The target is the ethanolamine utilization protein EutQ from Alphaproteobacteria.

Target sequence: MSDAKKYDGNAIDLTVKEGGGGNVVATVNCAISNKLGGGIGVFENCHIPWTVTYDEIIYGLKGTMEIHTEEGIHTVGAGDIMWLPAGTELIYVANEAAKFFFAVAPCTESKAGQSTVVHTPVPPEPKS

Starting nanobody, numbered sequentially along the chain: EVQLVESGGGLVQAGGSLRLSCVASGIISDELLFAWYRQPPGNERDWVATIWRRVRIYADSVKGRFTVSRDNAKNTLYLQMNSLEPEDTATYYCWDYNNQIWGQGTLVTVSS

In silico complex, binder last:
Amino acid sequence: MSDAKKYDGNAIDLTVKEGGGGNVVATVNCAISNKLGGGIGVFENCHIPWTVTYDEIIYGLKGTMEIHTEEGIHTVGAGDIMWLPAGTELIYVANEAAKFFFAVAPCTESKAGQSTVVHTPVPPEPKS
Amino acid sequence: EVQLVESGGGLVQAGGSLRLSCVASGIISDELLFAWYRQPPGNERDWVATIWRRVRIYADSVKGRFTVSRDNAKNTLYLQMNSLEPEDTATYYCWDYNNQIWGQGTLVTVSS
């Protein structure tokens, strides 16, 4: 079993890779806990379709994102808490960088400290 | 291979409405992410609206005026544009994210 460990969230590299719309770093994943996962992430300039397969809480750290569901739009800014039950179909919308903490249950398969790239394509130029 | 063909563009007076269609040559489904973009004359292509399953999202400039929808039985995506303004003048394109293809575009001109 792992010892208690502090992660310096401000030292985590959240650079969004070319062609991506986000970077999600799971500091706690299934390699550390078989019940809970969590970490921090950033979404920027993206529309990310996602079906949540786990229960999730998001806490906004900086900037603003929108979570669009069939039933409504939820704005998540700094200090907001968002509950996402498993099965939720959504699109994350971030026009500028939105940084957040997240926790999921059960844990995720991502190894601790690894980035998860969430793809939102940069649209190509239109065909002539 | 999927091809997308937009239609329904034209000249309309400010305050008017148009309905754009985007017909796909292949079968479309709720799992495919589709979007409408527009390119105003002399400008870059701007995002307008996206549809995925039953979730629809809109650029701030068109919220409340435009509605995106799809009819899978007809392999067609729609953009209903109401309360048109001159700044809505653009070539409108549909985009299939999963297949990475654009349509050829349909020109909308809104006169004052």

All structures and outcomes here are computed rather than measured, with each swap judged by how a prediction rates the interface.

## Trial 1: R56Y

R56Y replaces a positively charged arginine in the binder's CDR2 with an aromatic tyrosine. The starting design has no reliable placement on the target, so Arg56 has no contacts to assign. Predicted affinity is lower. The variant is not placed reliably either, leaving no structural explanation, and the starting design remains the parent sequence.

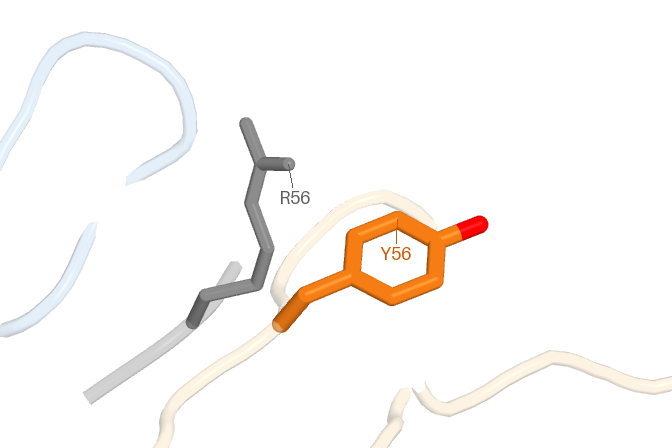
R56Y, with no target residue near enough to draw; close-ups show the old side chain in gray, the new one in orange and target residues in blue. In every panel, a dashed line is a polar contact in that particular model; a bond that most other predictions lack is treated as absent in the text.

## Trial 2: Y97W

Y97W enlarges an aromatic side chain in the binder's CDR3, where Tyr97 has no established partners. The prediction is essentially unchanged. The extra ring surface does not settle the nanobody onto a site, and Tyr97 stays.

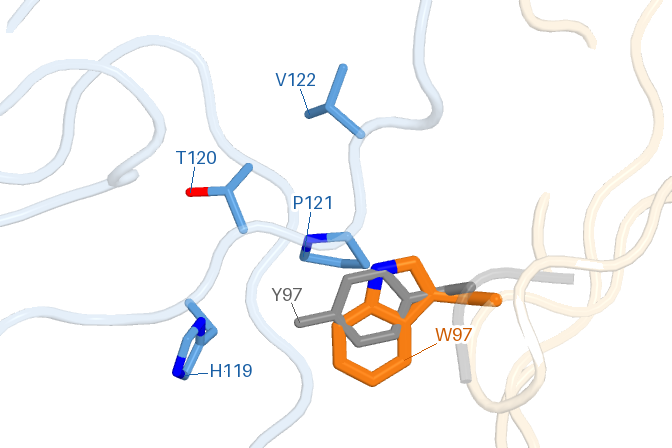
Y97W with target His119, Thr120, Pro121 and Val122.

## Trial 3: R53S

R53S trades the binder's Arg53, in CDR2 and likewise without defined contacts, for a short, neutral serine. The variant comes out behind in the prediction. Its position on the target remains uncertain, so although arginine's charge or reach may matter, no particular interaction can be blamed. The swap is dropped.

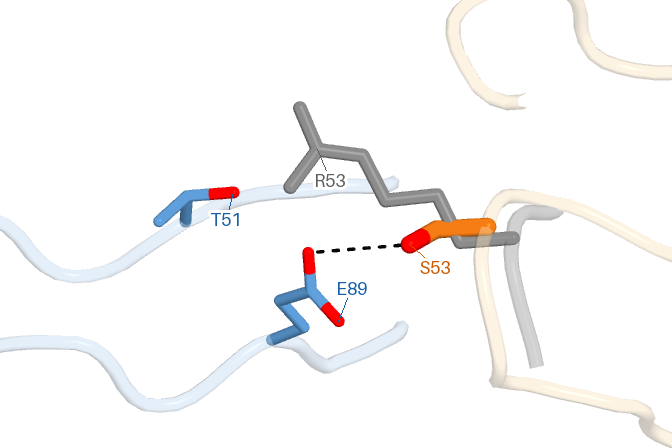
R53S with target Thr51 and Glu89.

## Trial 4: I57N

I57N puts a polar amide in place of the binder's hydrophobic Ile57, another CDR2 residue with no known partners. The predicted gain is large. The nanobody now adopts a well-defined pose, with Asn57 lying against target His68, Gly72 and Ile73. This patch of strand offers a polar imidazole and backbone groups alongside its hydrophobic surface, and a compact side chain capable of hydrogen bonding probably suits it better than isoleucine does. The I57N design becomes the parent sequence.

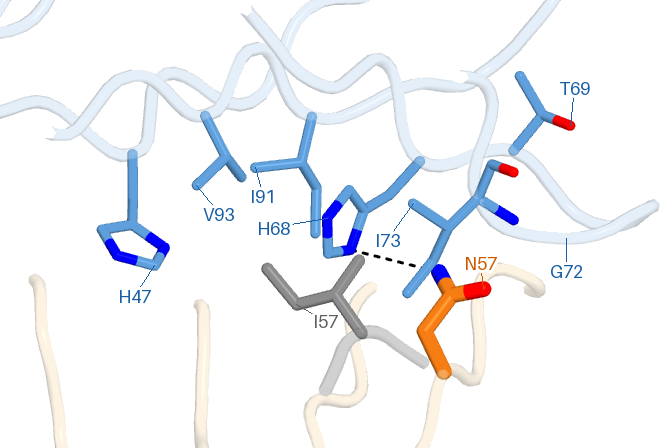
I57N with target His68, Thr69, Gly72, Ile73 and their neighbors.

## Trial 5: Q100M

Q100M makes a CDR3 side chain more hydrophobic at similar length. In the parent sequence, Gln100 has no consistent contact with the target. Predicted affinity stays about level. Met100 only grazes target Pro121, which suggests that this position is too peripheral for the added hydrophobicity to count. Gln100 is retained.

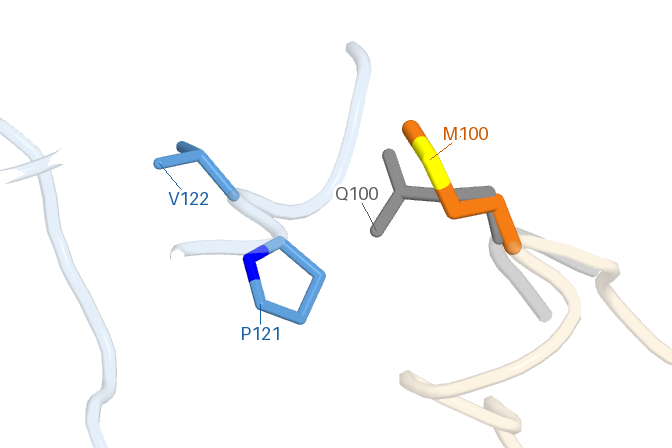
Q100M with target Pro121 and Val122.

## Trial 6: Y97F

Y97F removes the hydroxyl from the binder's Tyr97, which now rests against target His47 and Thr120. The two designs come out about even in the prediction. Phe97 keeps both partners, so the ring appears to supply what is useful here and the hydroxyl seems dispensable. The parent sequence keeps its tyrosine.

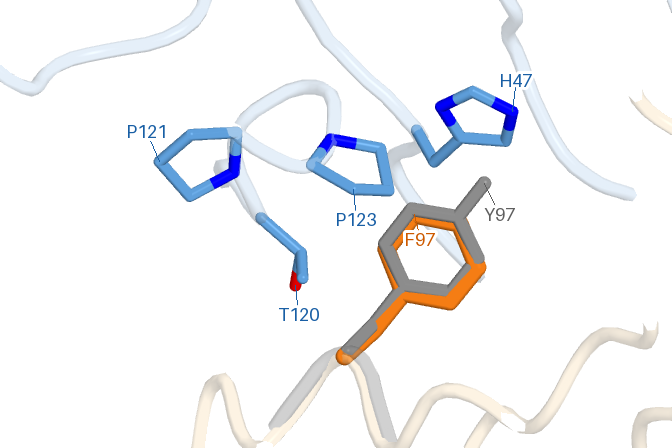
Y97F with target His47, Thr120, Pro121 and Pro123.

## Trial 7: R53Q

R53Q substitutes a neutral amide for the binder's Arg53, which hydrogen-bonds to target Thr51 and lies against target Glu89, forming a salt bridge with it. The swap is predicted to destabilize the complex severely. The variant no longer has a dependable pose. Glutamine can donate hydrogen bonds, but it is shorter and cannot pair its charge with a carboxylate. Together with the earlier serine result, this suggests a need for arginine's length and positive charge, and Arg53 stays.

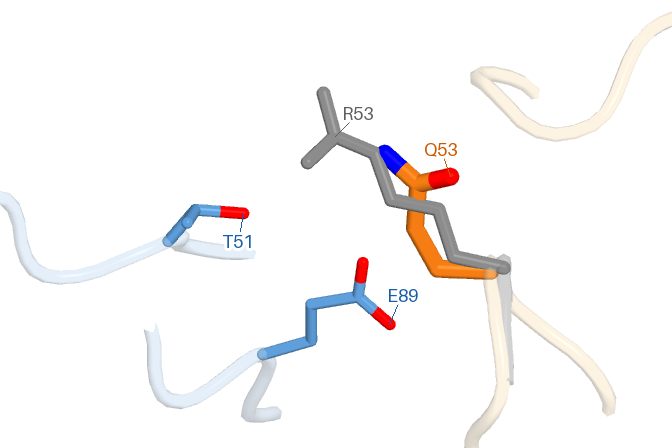
R53Q with target Thr51 and Glu89.

## Trial 8: N57H

N57H introduces an imidazole ring where the binder's Asn57 meets target His68, Gly72 and Ile73. The result is a large predicted loss, and the defined pose disappears. Histidine can hydrogen-bond too, so polarity alone is evidently insufficient. Its larger, rigid ring may not fit so close to the target strand. The parent sequence is unchanged.

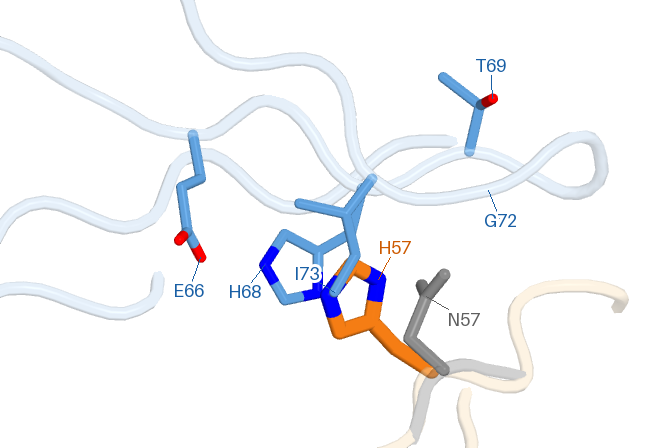
N57H laid onto the earlier design's pose, with target Glu66, His68, Thr69, Gly72 and Ile73.

## Trial 9: R54W

R54W places a bulky indole at the binder's Arg54 in CDR2. The arginine packs against target Glu70 and forms a salt bridge with it, and there is also a backbone hydrogen bond to target Glu89. Predicted affinity is far lower. With Trp54 the nanobody cannot be positioned with confidence. The swap both removes a charge and adds bulk, so this trial cannot separate the two, though a broad hydrophobic ring is a plausible misfit between acidic side chains. It is not carried forward.

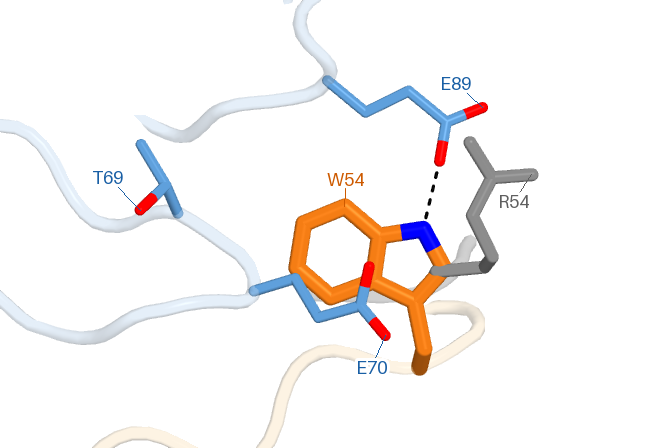
R54W with target Thr69, Glu70 and Glu89.

## Trial 10: Y97D

Y97D exchanges the binder's Tyr97 ring, which contacts target His47 and Thr120, for a small carboxylate. This is predicted to destabilize the complex. Asp97 still touches Thr120 and even hydrogen-bonds to it, but it loses His47. Since phenylalanine was tolerated, the likely cost is the missing aromatic surface, perhaps along with the penalty for partly burying a charge. A new hydrogen bond need not make up for lost packing, and Tyr97 remains.

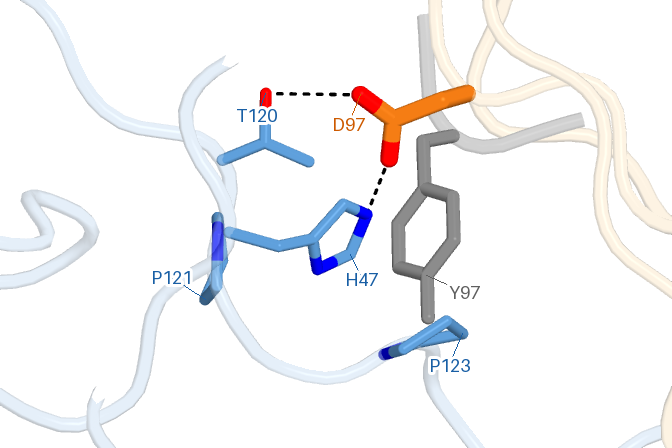
Y97D with target His47, Thr120, Pro121 and Pro123.

## Trial 11: N57L

N57L replaces the binder's Asn57, beside target His68, Gly72 and Ile73, with a hydrocarbon side chain of similar branching. The variant comes out far behind in the prediction. Like the original isoleucine, leucine leaves the nanobody without a settled pose. Both are somewhat bulkier than asparagine and neither side chain can hydrogen-bond, so size, polarity or both could be responsible. Asn57 is kept.

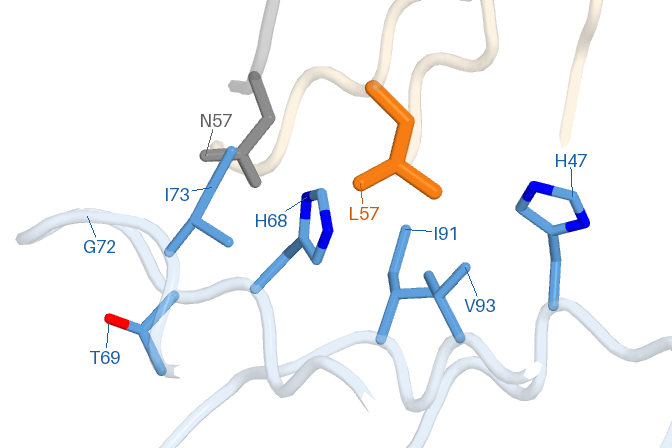
N57L with target His68, Thr69, Gly72, Ile73 and their neighbors.

## Trial 12: Y58V

Y58V shrinks the binder's Tyr58, a CDR2 residue that only brushes target Ile73, to valine. Predicted affinity is higher. Val58 makes the same marginal contact, so the contacts do not explain the gain. One possibility is that valine, which favors extended backbone, helps shape the segment carrying position 57. The parent sequence now contains I57N and Y58V.

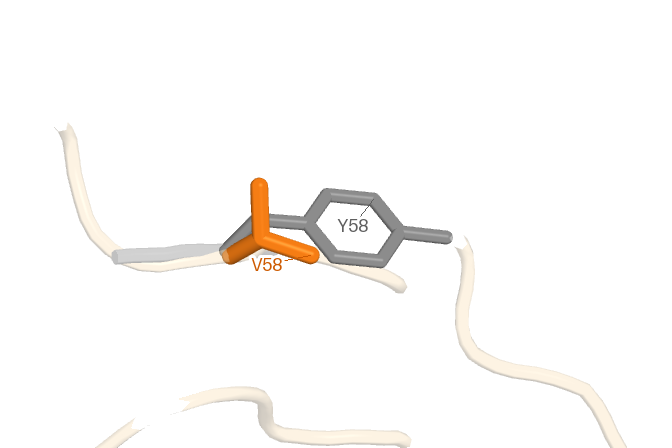
Y58V, with no target residue near enough to draw.

## Trial 13: V55A

V55A removes two methyl groups from the binder's Val55, a CDR2 residue nestled among target His68, Thr69, Glu89 and Ile91. The predicted loss is large. The alanine variant has no reliable pose. Valine touches both the His68 and Ile91 stretches of the target, and it probably fills a space between them that alanine leaves open. Val55 stays.

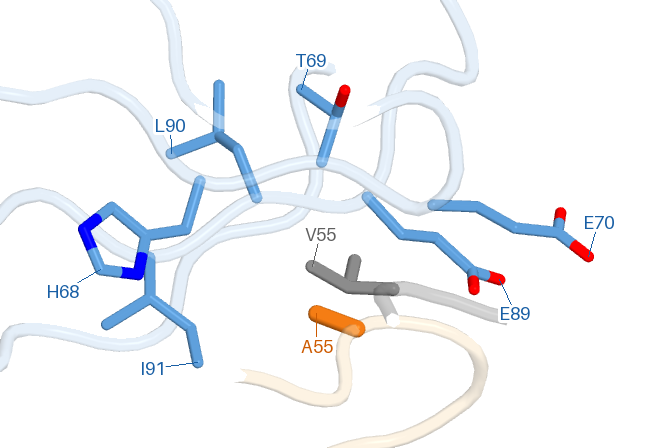
V55A with target His68, Thr69, Glu70, Glu89, Leu90 and Ile91.

## Trial 14: R54S

R54S cuts the binder's Arg54 down to serine. In the current parent sequence, the arginine lies against target Glu70, forms salt bridges with both Glu70 and target Glu89, and has a backbone hydrogen bond to Glu89. There is no appreciable predicted change. Ser54 preserves the Glu70 packing and the backbone bond and adds a side-chain hydrogen bond to Glu89, while the binder's Val55 loses touch with that glutamate.

The salt bridges therefore seem replaceable, and tryptophan's earlier predicted loss more likely reflects its bulk or hydrophobicity than the missing charge. With no advantage to serine, Arg54 is retained.

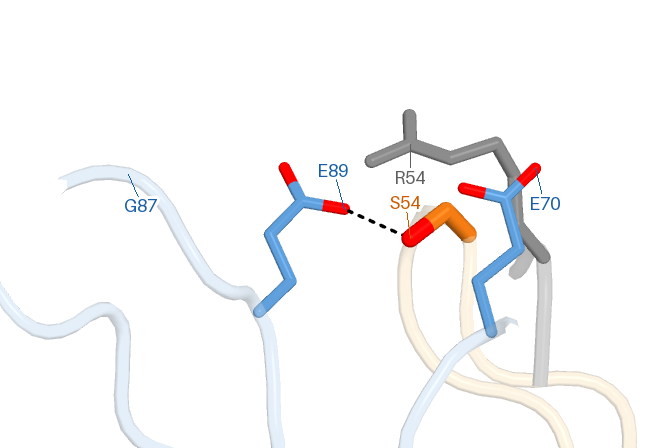
R54S with target Glu70, Gly87 and Glu89.

## Trial 15: N57T

N57T exchanges the amide of the binder's Asn57 for a shorter, branched side chain with a hydroxyl. At this stage the asparagine hydrogen-bonds to the backbone of target Thr69 and rests on target Gly72 and Ile73. The swap is predicted to stabilize the complex. Thr57 keeps Gly72 and Ile73, adds packing against target His68, and directs its hydrogen bond to His68 instead of Thr69.

Threonine branches as isoleucine does, so branching was probably not the starting design's problem. The site appears to favor a compact side chain with a polar group. Thr57 joins Val58 in the parent sequence.

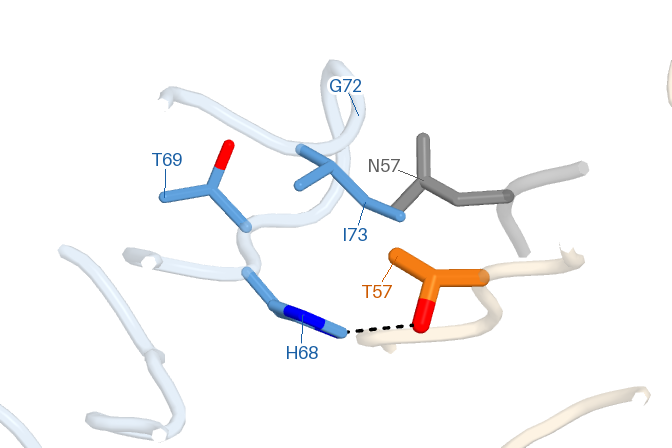
N57T with target His68, Thr69, Gly72 and Ile73.

## Trial 16: T57A

T57A strips the hydroxyl and a methyl group from the binder's Thr57, which hydrogen-bonds to target His68 and sits against His68, Gly72 and Ile73. The variant comes out behind in the prediction. It still has a defined pose, but Ala57 now touches target His68 and Ile91, without the hydrogen bond.

The rest of the interface shifts too. The binder's Trp47 moves from target Ile73 to His47, binder Thr50 takes over from binder Leu33 against target Ile91, and the backbone hydrogen bond between binder Arg54 and target Glu89 is lost. Smallness seems enough to permit docking, while threonine's hydroxyl and extra surface probably hold a more favorable arrangement. Thr57 stays.

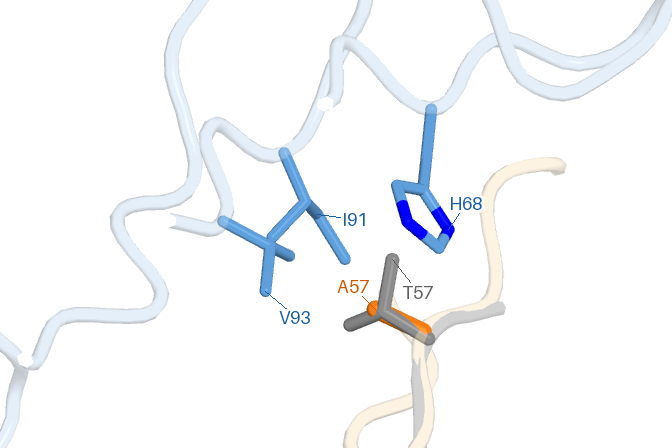
T57A with the old binder laid onto the new pose, showing target His68, Ile91 and Val93.

## The resulting design

The best design of the run comes from trial 15 and differs from the start by I57T and Y58V. Its predicted affinity is far higher than the starting design's, and its interface is modelled with confidence.

Final sequence: EVQLVESGGGLVQAGGSLRLSCVASGIISDELLFAWYRQPPGNERDWVATIWRRVRTVADSVKGRFTVSRDNAKNTLYLQMNSLEPEDTATYYCWDYNNQIWGQGTLVTVSS

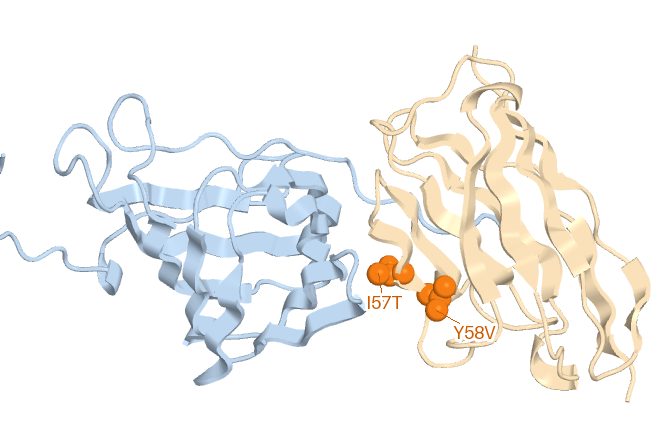
The whole final complex, with the target in pale blue, the binder in pale orange and the side chains that differ from the start as orange spheres.

## What EutQ wants from a binder

The predictions favor a binder whose CDR2 fits closely against the target strands bearing Thr51, His68 and Glu89 to Ile91. They favor arginine at binder position 53 to reach Thr51 and pair with Glu89, and valine at 55 to fill the space by His68 and Ile91. Position 57 does best with a compact, polar side chain, threonine ahead of asparagine. Position 54, beside target Glu70 and Glu89, accepts arginine or serine. Valine is preferred to tyrosine at 58, for reasons the contacts leave open.

In CDR3, the predictions favor an aromatic ring at 97 against target His47, with tyrosine and phenylalanine about equal, while position 100 seems indifferent between glutamine and methionine. The final model also lays binder Trp95, Trp102 and Arg45 along the target's proline-rich loop at Pro123, Pro124 and Pro126. Binder Trp52 and Leu33 cover target Pro49 and Ile91, and binder Trp47 meets target His68 and Ile73. None of these binder residues was swapped, so their importance is untested.

The predictions argue against serine or glutamine at 53, tryptophan at 54, alanine at 55 and aspartate at 97. At 57, isoleucine, leucine and histidine all leave the pose undefined, and alanine gives up part of the predicted benefit.